# Redesigning an antibody Fv against a DUF2442 protein

Our target is a DUF2442 domain-containing protein from Bacteroidales.

Target sequence: MLQLVWVTDAQYMGGYKIAVTFNDGKSKTVDLESHLTGQVLSPLKDLDLFRTFKVTGWTIEWANGSDIAPEFLYNC

Starting Fv: VH: QVQLQQSGAEVKKPGSSVKVSCKASGGIPYGLFTSWVRQAPGQGLEWMGGIPLVMGRTNYAQKFQGRVTITADESTSTAYMELSSLRSEDTAVYYCAQGEFSRYSSFYWGKGTLVTVSS VL: SYVLTQPPSASGTPGQRVAISCSGSNSNISYMTVHWYQQLPGAAPKLLIYSSDDRPSGVPDRFSGSNSGTSASLAISRLQSEDEADYYCAAFKRSRFISVFGGGTKVTVL

Here is the predicted structure of the unmutated complex.
């Protein structure tokens, strides 16, 4: 049986780093700096915007509406 | 191959409630979500809400918040949608649909349940 | 709230290409996952395109999807009489687990 992954908690750790907790209890700190590319994510290089993230349901979402797949966070 | 069997058509009076069932048969791996979508006569599709069973949460379209309750019984592979305070505008075919959680799309559809609200 | 706009109708003759647009009026569709559904007369909807441009097994390659970040498009090449149906875009906000349908486009094969 394949297990699905989602985010249950997220804490800001400075810079572009976020400590993420998943539904399986795993926690890790991810550094997103090199991944803030492309039209949707590059605006998050602005740290004031970057710090707006929240867990809104099943992954993190920023105030401008961008989000990241929980599978990406889990595997990076 | 999954088949979704919905409960039969219903005729309801204004102000009452209806509860539609959707039973999945066949071997779909766990991790599915169920969505409820309705279609009034001659109108388009309208998403009502869904339940991603693995999260234990139900999300509803704002229009239906407070009138709709979506539940599931994993042991019987059956999802339910209950719509309260029925009005004539609620006359529609009600579809259940299921899809893989990772794709967020509805791949399997029931045949629909006609609910007619008339005095 | 999220609103998706589609043209109410489109038409073509057999062999032609028909394209259907889907745009968000008060939100940027680029923050959402877009799917397309076909509904034949009297039938339940069927998933036609998911994640903007992927086809499920069994969907002919004459159906294709695209996304420009501000709008999505479904194209039907080599139009056939059996393609006469209603077509709906749907957008899914992954972080909030919320979906919305466009108003639908009736495709007529002349």
């Amino acid at each position: 049986m394949l297990q699905l992954v989602w985010v249950t908690d997220a804490q800001y750790m400075g810079g572009y780093k976020i400590a993420v907790t998943f539904n399986d209890g795993k926690s890790k700190t991810v550094d997103l700096e090199s991944h803030l590319t492309g039209q949707v994510l590059s605006p998050l290089k602005d740290l004031d915007l970057f710090r707006t993230f929240k867990v809104t349901g099943w992954t993190i979402e920023w105030a401008n509406g961008s989000d990241i797949a929980p599978e990406f966070l889990y595997n990076c | 191959q999954v088949q979704l069997q919905q409960s039969g058509a219903e005729v309801k009076k204004p102000g009452s409630s209806v509860k539609v069932s959707c039973k999945a048969s066949g071997g779909i791996p766990y991790g599915l979500f169920t969505s409820w979508v309705r279609q009034a006569p001659g109108q388009g599709l309208e998403w009502m809400g869904g339940i991603p069973l693995v999260m234990g949460r139900t999300n509803y379209a704002q229009k239906f918040q407070g009138r709709v309750t979506i539940t599931a019984d994993e042991s019987t592979s059956t999802a339910y949608m209950e719509l309260s305070s029925l009005r004539s505008e609620d006359t529609a075919v009600y579809y259940c649909a299921q899809g893989e959680f990772s794709r967020y799309s509805s791949f399997y559809w029931g045949k629909g349940t006609l609910v007619t609200v008339s005095s | 709230s999220y609103v998706l706009t589609q043209p109410p109708s489109a038409s073509g003759t057999p062999g032609q290409r028909v394209a259907i647009s889907c745009s968000g009026s008060n939100s940027n569709i680029s923050y959402m996952t877009v799917h397309w559904y076909q509904q034949l007369p009297g039938a339940a909807p069927k998933l036609l395109i998911y994640s903007s441009d992927d086809r499920p097994s069994g969907v002919p390659d004459r159906f294709s999807g695209s996304n420009s970040g501000t709008s999505a498009s479904l194209a039907i090449s080599r139009l056939q009489s059996e393609d006469e149906a209603d077509y709906y875009c749907a957008a899914f906000k992954r972080s909030r687990f919320i979906s919305v349908f466009g108003g639908g486009t009736k495709v007529t094969v002349l």

All the structures and binding outcomes we discuss are computed predictions, and none has been measured.

## Heavy-chain glycine 31 to glutamate

We begin with glutamate in CDR-H1, numbering each chain sequentially, and get an equally good predicted binder. The glycine only grazes target Leu4, and the glutamate finds no lasting partner. Light-chain Arg94 gains contacts with target Asp67 and Ile68, to no evident benefit. The starting design remains the current lead.

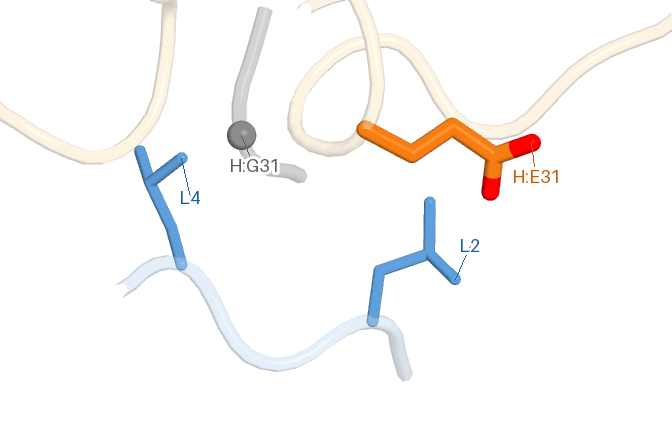
Heavy-chain glycine 31 to glutamate near target Leu2 and Leu4, with the old residue gray, the new one orange and the target blue. Here and below, any dashes link polar atoms that lie close in one sampled model; the text follows the consensus of the predictions, so the two can differ.

## Heavy-chain glycine 31 to glutamate; light-chain phenylalanine 97 to leucine

Pair that glutamate with leucine in CDR-L3, and we have a poorer predicted binder. Neither original residue makes much contact, and the variant cannot be placed reliably on the target, so contacts offer no explanation. We keep neither substitution.

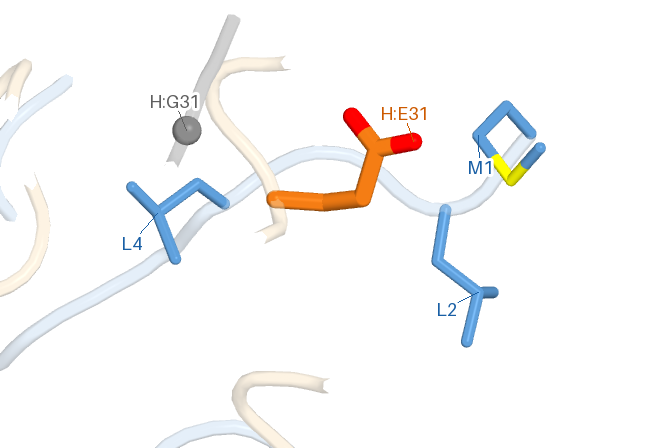
Heavy-chain glycine 31 to glutamate, with target Met1, Leu2 and Leu4.

## Heavy-chain arginine 57 to asparagine

Asparagine at this CDR-H2 position makes a poorer predicted binder. The arginine brushes target Gly57, whereas the shorter asparagine holds no steady contact. A backbone hydrogen bond between light-chain Ser95 and target Trp58 also disappears, so the cost may arise indirectly. Arginine stays.

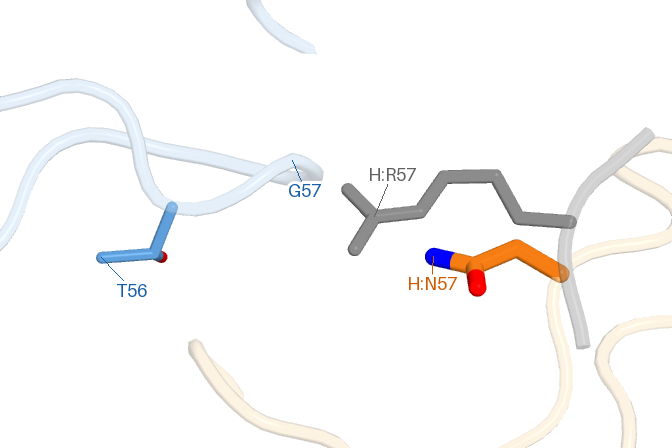
Heavy-chain arginine 57 to asparagine, beside target Thr56 and Gly57.

## Light-chain arginine 94 to serine

With serine here in CDR-L3, the design is a far poorer predicted binder. The arginine lies against target Asp67 and Ala69 and forms a salt bridge with the aspartate. Without it, no dependable binding arrangement emerges. Serine has neither the charge nor the reach, and this single substitution suggests that the arginine is an anchor.

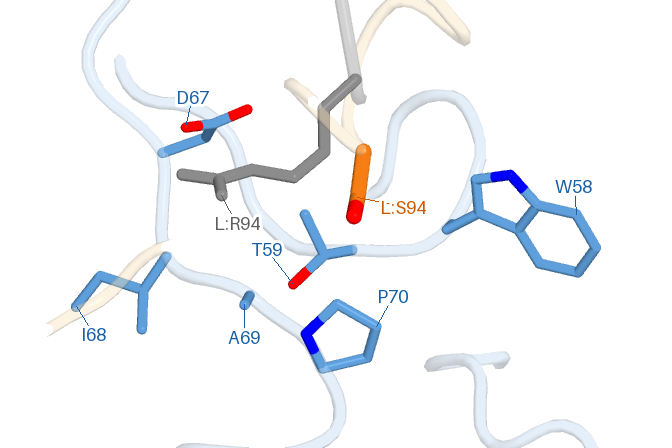
Light-chain arginine 94 to serine, with target residues including Asp67 and Ala69.

## Light-chain serine 30 to arginine and aspartate 54 to lysine

These two positive side chains give a poorer predicted binder, and we set them aside. In CDR-L1, position 30 trades a faint touch on target Val40 for packing against Gln39. Position 54, in CDR-L2, has no stable target contact either way. Nothing in those contacts accounts for the decline.

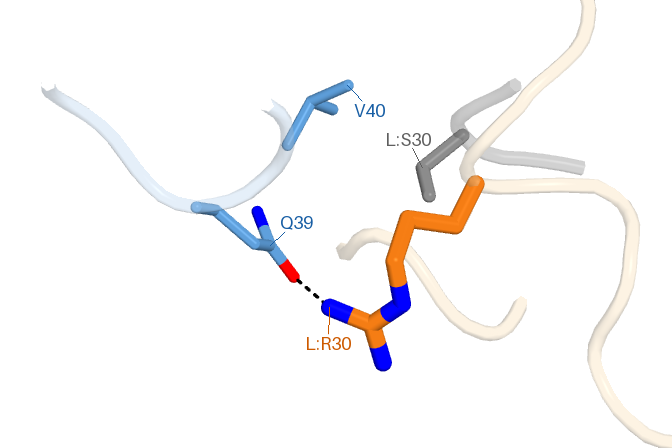
Light-chain serine 30 to arginine, near target Gln39 and Val40.

## Heavy-chain phenylalanine 101 to alanine and tyrosine 104 to phenylalanine; light-chain serine 95 to glycine

Changing CDR-H3 and CDR-L3 together yields a much poorer predicted binder, with no trustworthy placement. In the current lead, heavy-chain Phe101 rests on target Leu4 and Trp58, while heavy-chain Tyr104 skims Trp58 and Pro70. Light-chain Ser95 hydrogen-bonds to target Glu61 and Asp67 through its side chain, and to Thr56, Gly57, Trp58 and Asp67 through its backbone. Alanine removes a ring, and glycine removes a hydroxyl and may loosen the loop, but we cannot apportion the blame.

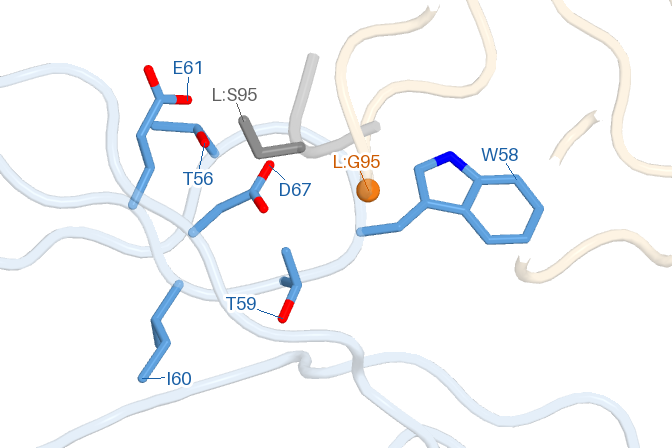
Light-chain serine 95 to glycine, with target residues including Trp58, Glu61 and Asp67.

## Light-chain serine 95 to lysine and arginine 96 to serine

This CDR-L3 pair also produces a far poorer predicted binder. Its position on the target is uncertain, so we reason from the old contacts. Lysine is probably too long for the serine's hydrogen-bond network, and removing light-chain Arg96 sacrifices a salt bridge with target Glu61. Either could matter.

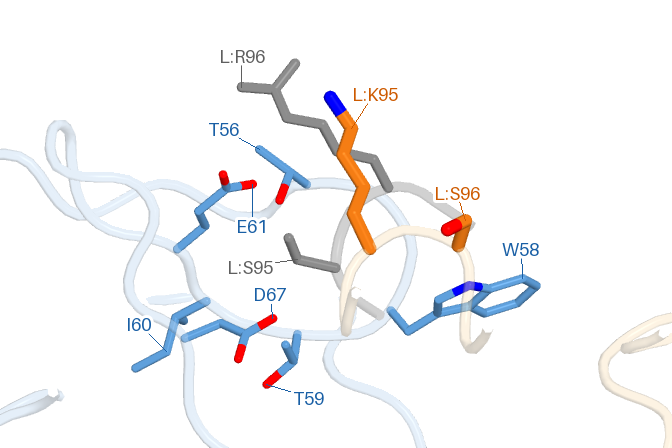
Light-chain serine 95 to lysine and arginine 96 to serine, near target Thr56, Glu61 and Asp67.

## Heavy-chain arginine 57 to glutamate; light-chain tyrosine 31 to phenylalanine

A much poorer predicted binder comes from this charge reversal and hydroxyl removal. Light-chain Tyr31, in CDR-L1, normally lies across target Val40, Asn64, Gly65 and Ser66, and the heavy-chain arginine just reaches Gly57. The variant settles into no convincing orientation. Added negative charge may suit this partly acidic site badly, or the hydroxyl may matter. Our current lead is still the starting design.

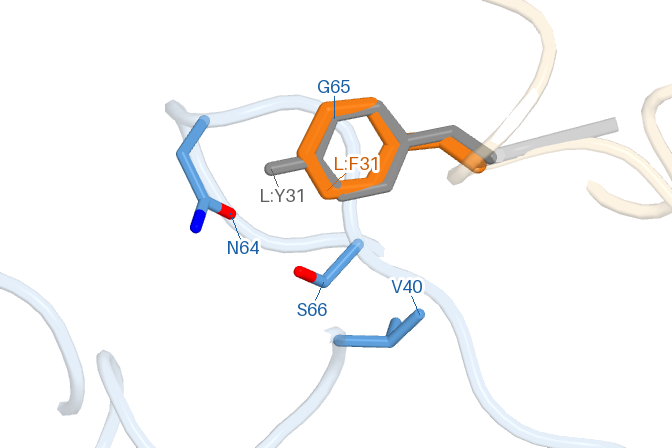
Light-chain tyrosine 31 to phenylalanine, with target Val40, Asn64, Gly65 and Ser66.

## Heavy-chain serine 102 to proline; light-chain serine 30 to arginine and phenylalanine 97 to leucine

Together, these substitutions make a better predicted binder, which becomes the current lead. Light-chain Leu97 packs against target Trp58, where phenylalanine had no steady contact. Light-chain Arg30 grazes target Gln39 as well as Val40. Heavy-chain Pro102 brushes target Glu71, unlike the serine, and may stiffen CDR-H3.

Notice that both light-chain substitutions appeared earlier in poorer designs. Their value may depend on their companions, and this trial cannot credit any one change.

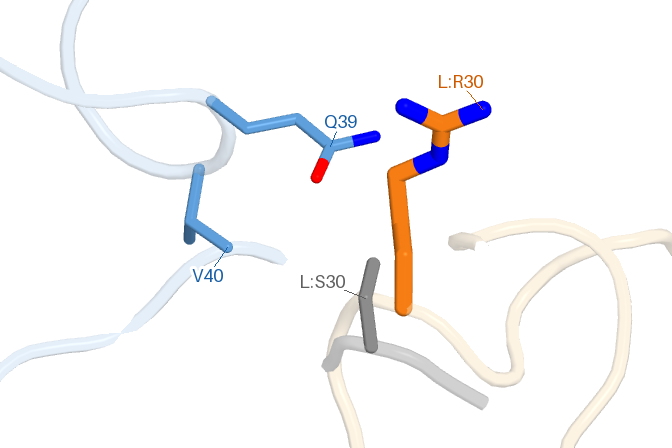
Light-chain serine 30 to arginine, beside target Gln39 and Val40.

## Heavy-chain proline 29 to isoleucine

Isoleucine in CDR-H1 gives us a better predicted binder, and we carry it forward. Neither residue holds a contact with the target, so direct interactions do not explain the gain. Perhaps releasing proline's backbone constraint lets the loop sit more comfortably.

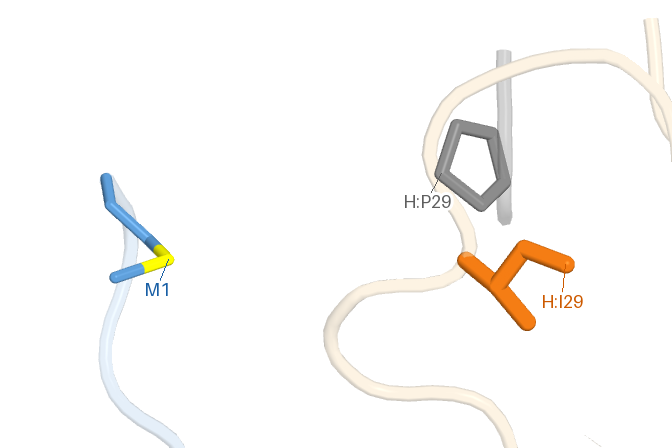
Heavy-chain proline 29 to isoleucine, with target Met1.

## Heavy-chain tyrosine 30 to serine; light-chain methionine 32 to tyrosine

The design with this CDR-H1 and CDR-L1 pair is a better predicted binder, and both substitutions join the current lead. Heavy-chain Tyr30 leaned on target Met1; the smaller serine instead hydrogen-bonds to the backbone of Leu2. Light-chain position 32 has no lasting contact before or after, but nearby Arg30 now hydrogen-bonds to target Gln39 and packs against Val40. These gains plausibly outweigh a lost salt bridge between light-chain Lys93 and target Asp67.

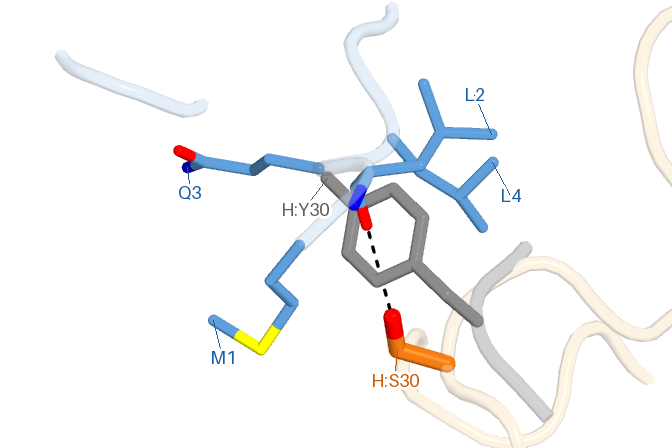
Heavy-chain tyrosine 30 to serine, alongside target Met1 through Leu4.

## Heavy-chain tyrosine 104 to lysine; light-chain arginine 30 to serine and leucine 97 to arginine

This combination is a far poorer predicted binder, so we discard it. In the current lead, heavy-chain Tyr104 both packs against and hydrogen-bonds to target Trp58. Lysine does neither, and heavy-chain Phe101 loses that tryptophan too. Light-chain Arg97 still touches it, while light-chain Ser30 gives up the hydrogen bond to target Gln39. New contacts appear elsewhere, but they seem not to replace the aromatic packing and the hydrogen bonds.

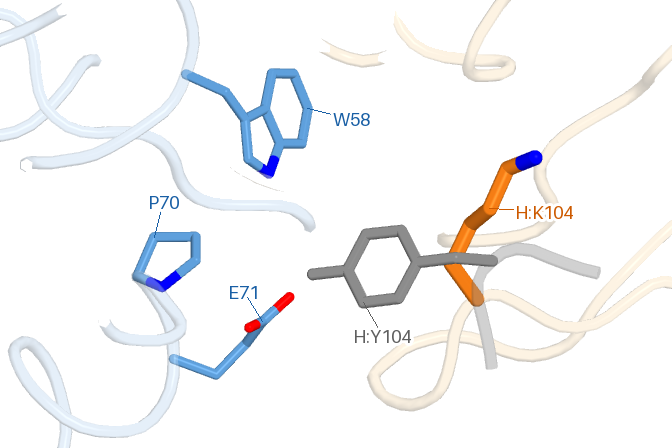
Heavy-chain tyrosine 104 to lysine, with target Trp58, Pro70 and Glu71.

## Heavy-chain proline 52 to isoleucine and valine 54 to isoleucine

Two isoleucines in CDR-H2 leave us with a comparable predicted binder. Position 52 goes from skimming target Leu4 and Trp58 to resting on Trp58, and position 54 moves from Leu4 to Trp6. Heavy-chain Arg57 shifts its hydrogen bond from the backbone of target Gly57 to that of Thr56. It looks like an even exchange, and the current lead stands.

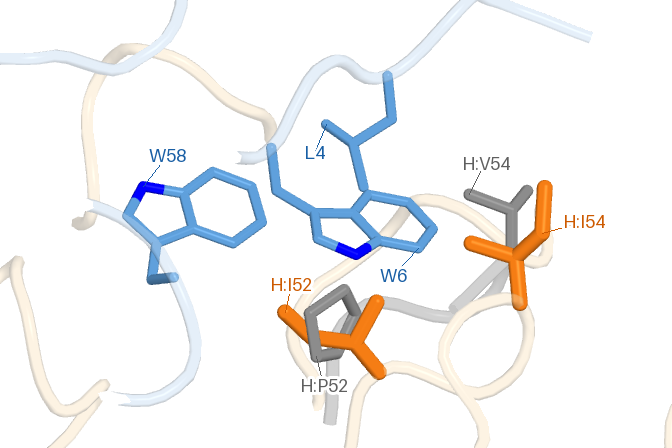
Heavy-chain proline 52 to isoleucine and valine 54 to isoleucine, with target Leu4, Trp6 and Trp58.

## Light-chain lysine 93 to glutamine and leucine 97 to tyrosine

Put these into CDR-L3, and the result is a much poorer predicted binder. The lysine hydrogen-bonds to the backbone of target Gly65, and the leucine sits against Trp58; the variant's own contacts are too uncertain to read. Lost positive charge or crowding by the tyrosine could be responsible. Neither is kept.

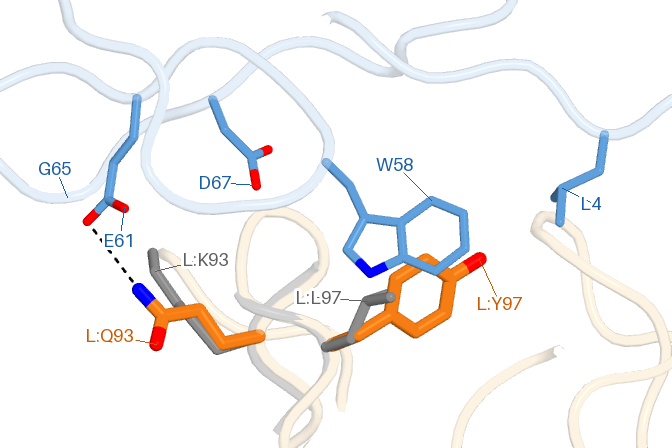
Light-chain lysine 93 to glutamine and leucine 97 to tyrosine, near target Trp58, Gly65 and Asp67.

## Heavy-chain valine 54 to isoleucine and arginine 57 to proline; light-chain aspartate 54 to lysine

This trio is neither a better nor a poorer predicted binder. Heavy-chain Ile54 keeps valine's contact with target Leu4, and light-chain position 54 remains unengaged. Heavy-chain Pro57 gives up the hydrogen bond to target Gly57 and packs against Trp6 and Trp58, while heavy-chain Met55 loses both. One nonpolar side chain apparently stands in for another. We retain the current lead.

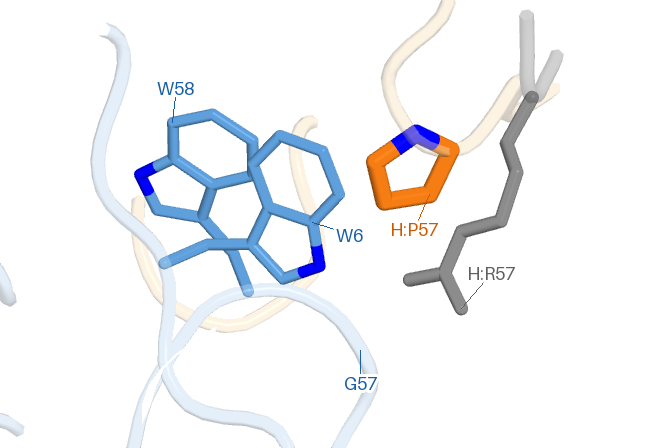
Heavy-chain arginine 57 to proline, with target Trp6, Gly57 and Trp58.

## Light-chain arginine 94 to phenylalanine and leucine 97 to phenylalanine

Two phenylalanines in CDR-L3 make a far poorer predicted binder, and both are dropped. Light-chain Phe94 still lies against target Asp67 and Ala69, and its backbone hydrogen-bonds to Asp67, but the salt bridge is gone. Light-chain Phe97 keeps contact with target Trp58, yet the Fv shifts and heavy-chain Tyr104 loses that residue. Alongside the earlier serine result, this suggests that position 94 needs its charge, although bulk at 97 may contribute.

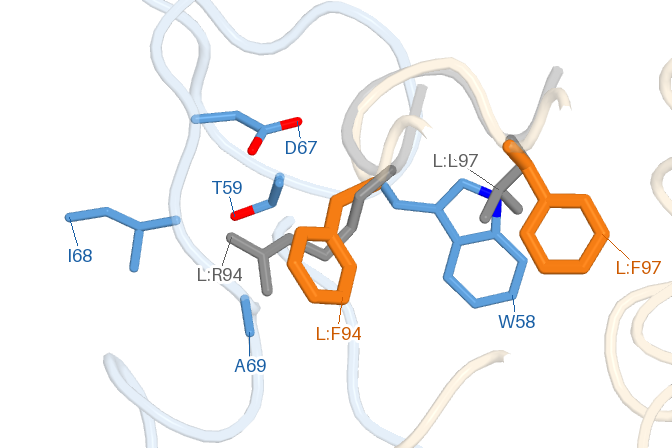
Light-chain arginine 94 to phenylalanine and leucine 97 to phenylalanine, near target Trp58, Asp67 and Ala69.

## Heavy-chain glycine 31 to glutamate; light-chain threonine 33 to aspartate

With these acidic residues in CDR-H1 and CDR-L1, we get about as good a predicted binder as before. The glutamate packs against target Met1, where glycine grazed Leu4, and light-chain position 33 remains without a partner. Light-chain Lys93 regains its salt bridge to target Asp67, while heavy-chain Arg57 loses its hydrogen bond to Gly57. The effects may cancel, and the current lead is unchanged.

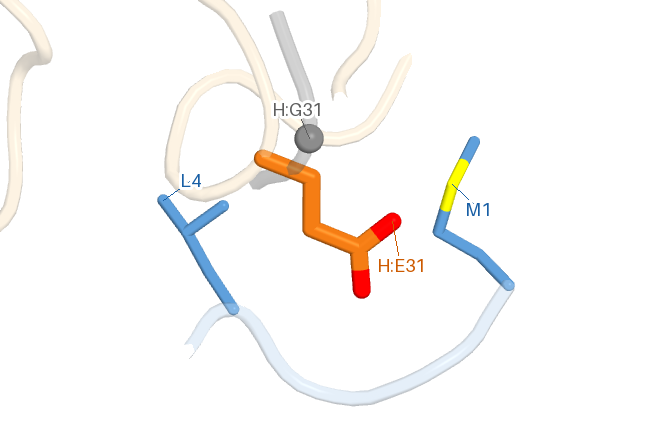
Heavy-chain glycine 31 to glutamate, beside target Met1 and Leu4.

## What this target wants from a binder

The best design overall is: VH: QVQLQQSGAEVKKPGSSVKVSCKASGGIISGLFTSWVRQAPGQGLEWMGGIPLVMGRTNYAQKFQGRVTITADESTSTAYMELSSLRSEDTAVYYCAQGEFPRYSSFYWGKGTLVTVSS VL: SYVLTQPPSASGTPGQRVAISCSGSNSNIRYYTVHWYQQLPGAAPKLLIYSSDDRPSGVPDRFSGSNSGTSASLAISRLQSEDEADYYCAAFKRSRLISVFGGGTKVTVL

It is a far better predicted binder than the start, with a confidently modelled interface. It carries heavy-chain Ile29, Ser30 and Pro102, and light-chain Arg30, Tyr32 and Leu97.

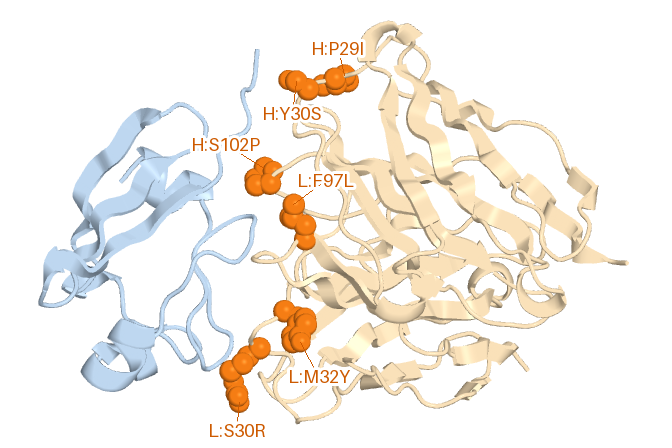
The final complex, with the target pale blue, the binder pale orange and the substituted side chains as orange spheres.

The predictions favor a positive, hydrogen-bonding CDR-L3. Light-chain Arg94, paired with target Asp67, has the clearest support. Around it, light-chain Lys93 reaches the backbone of target Gly65, Arg96 pairs with target Glu61, and a small Ser95 bonds through both backbone and hydroxyl.

They also favor nonpolar cover for target Leu4, Trp6 and Trp58, supplied by heavy-chain Val54, Met55 and the aromatic Phe101 and Tyr104, together with light-chain Leu97. CDR-H2 tolerates some hydrophobic exchanges. Elsewhere, a small heavy-chain Ser30 meets the backbone of target Leu2, and light-chain Arg30 and Tyr31 cover the region around target Val40. Heavy-chain Ile29 is preferred to proline even without a steady contact.

Finally, the predictions argue against stripping positive charge from CDR-L3, replacing light-chain Ser95, removing the heavy-chain rings around target Trp58, or putting asparagine or glutamate at heavy-chain position 57. Most of those warnings come from combined substitutions, so we hold them less firmly than the case for light-chain Arg94.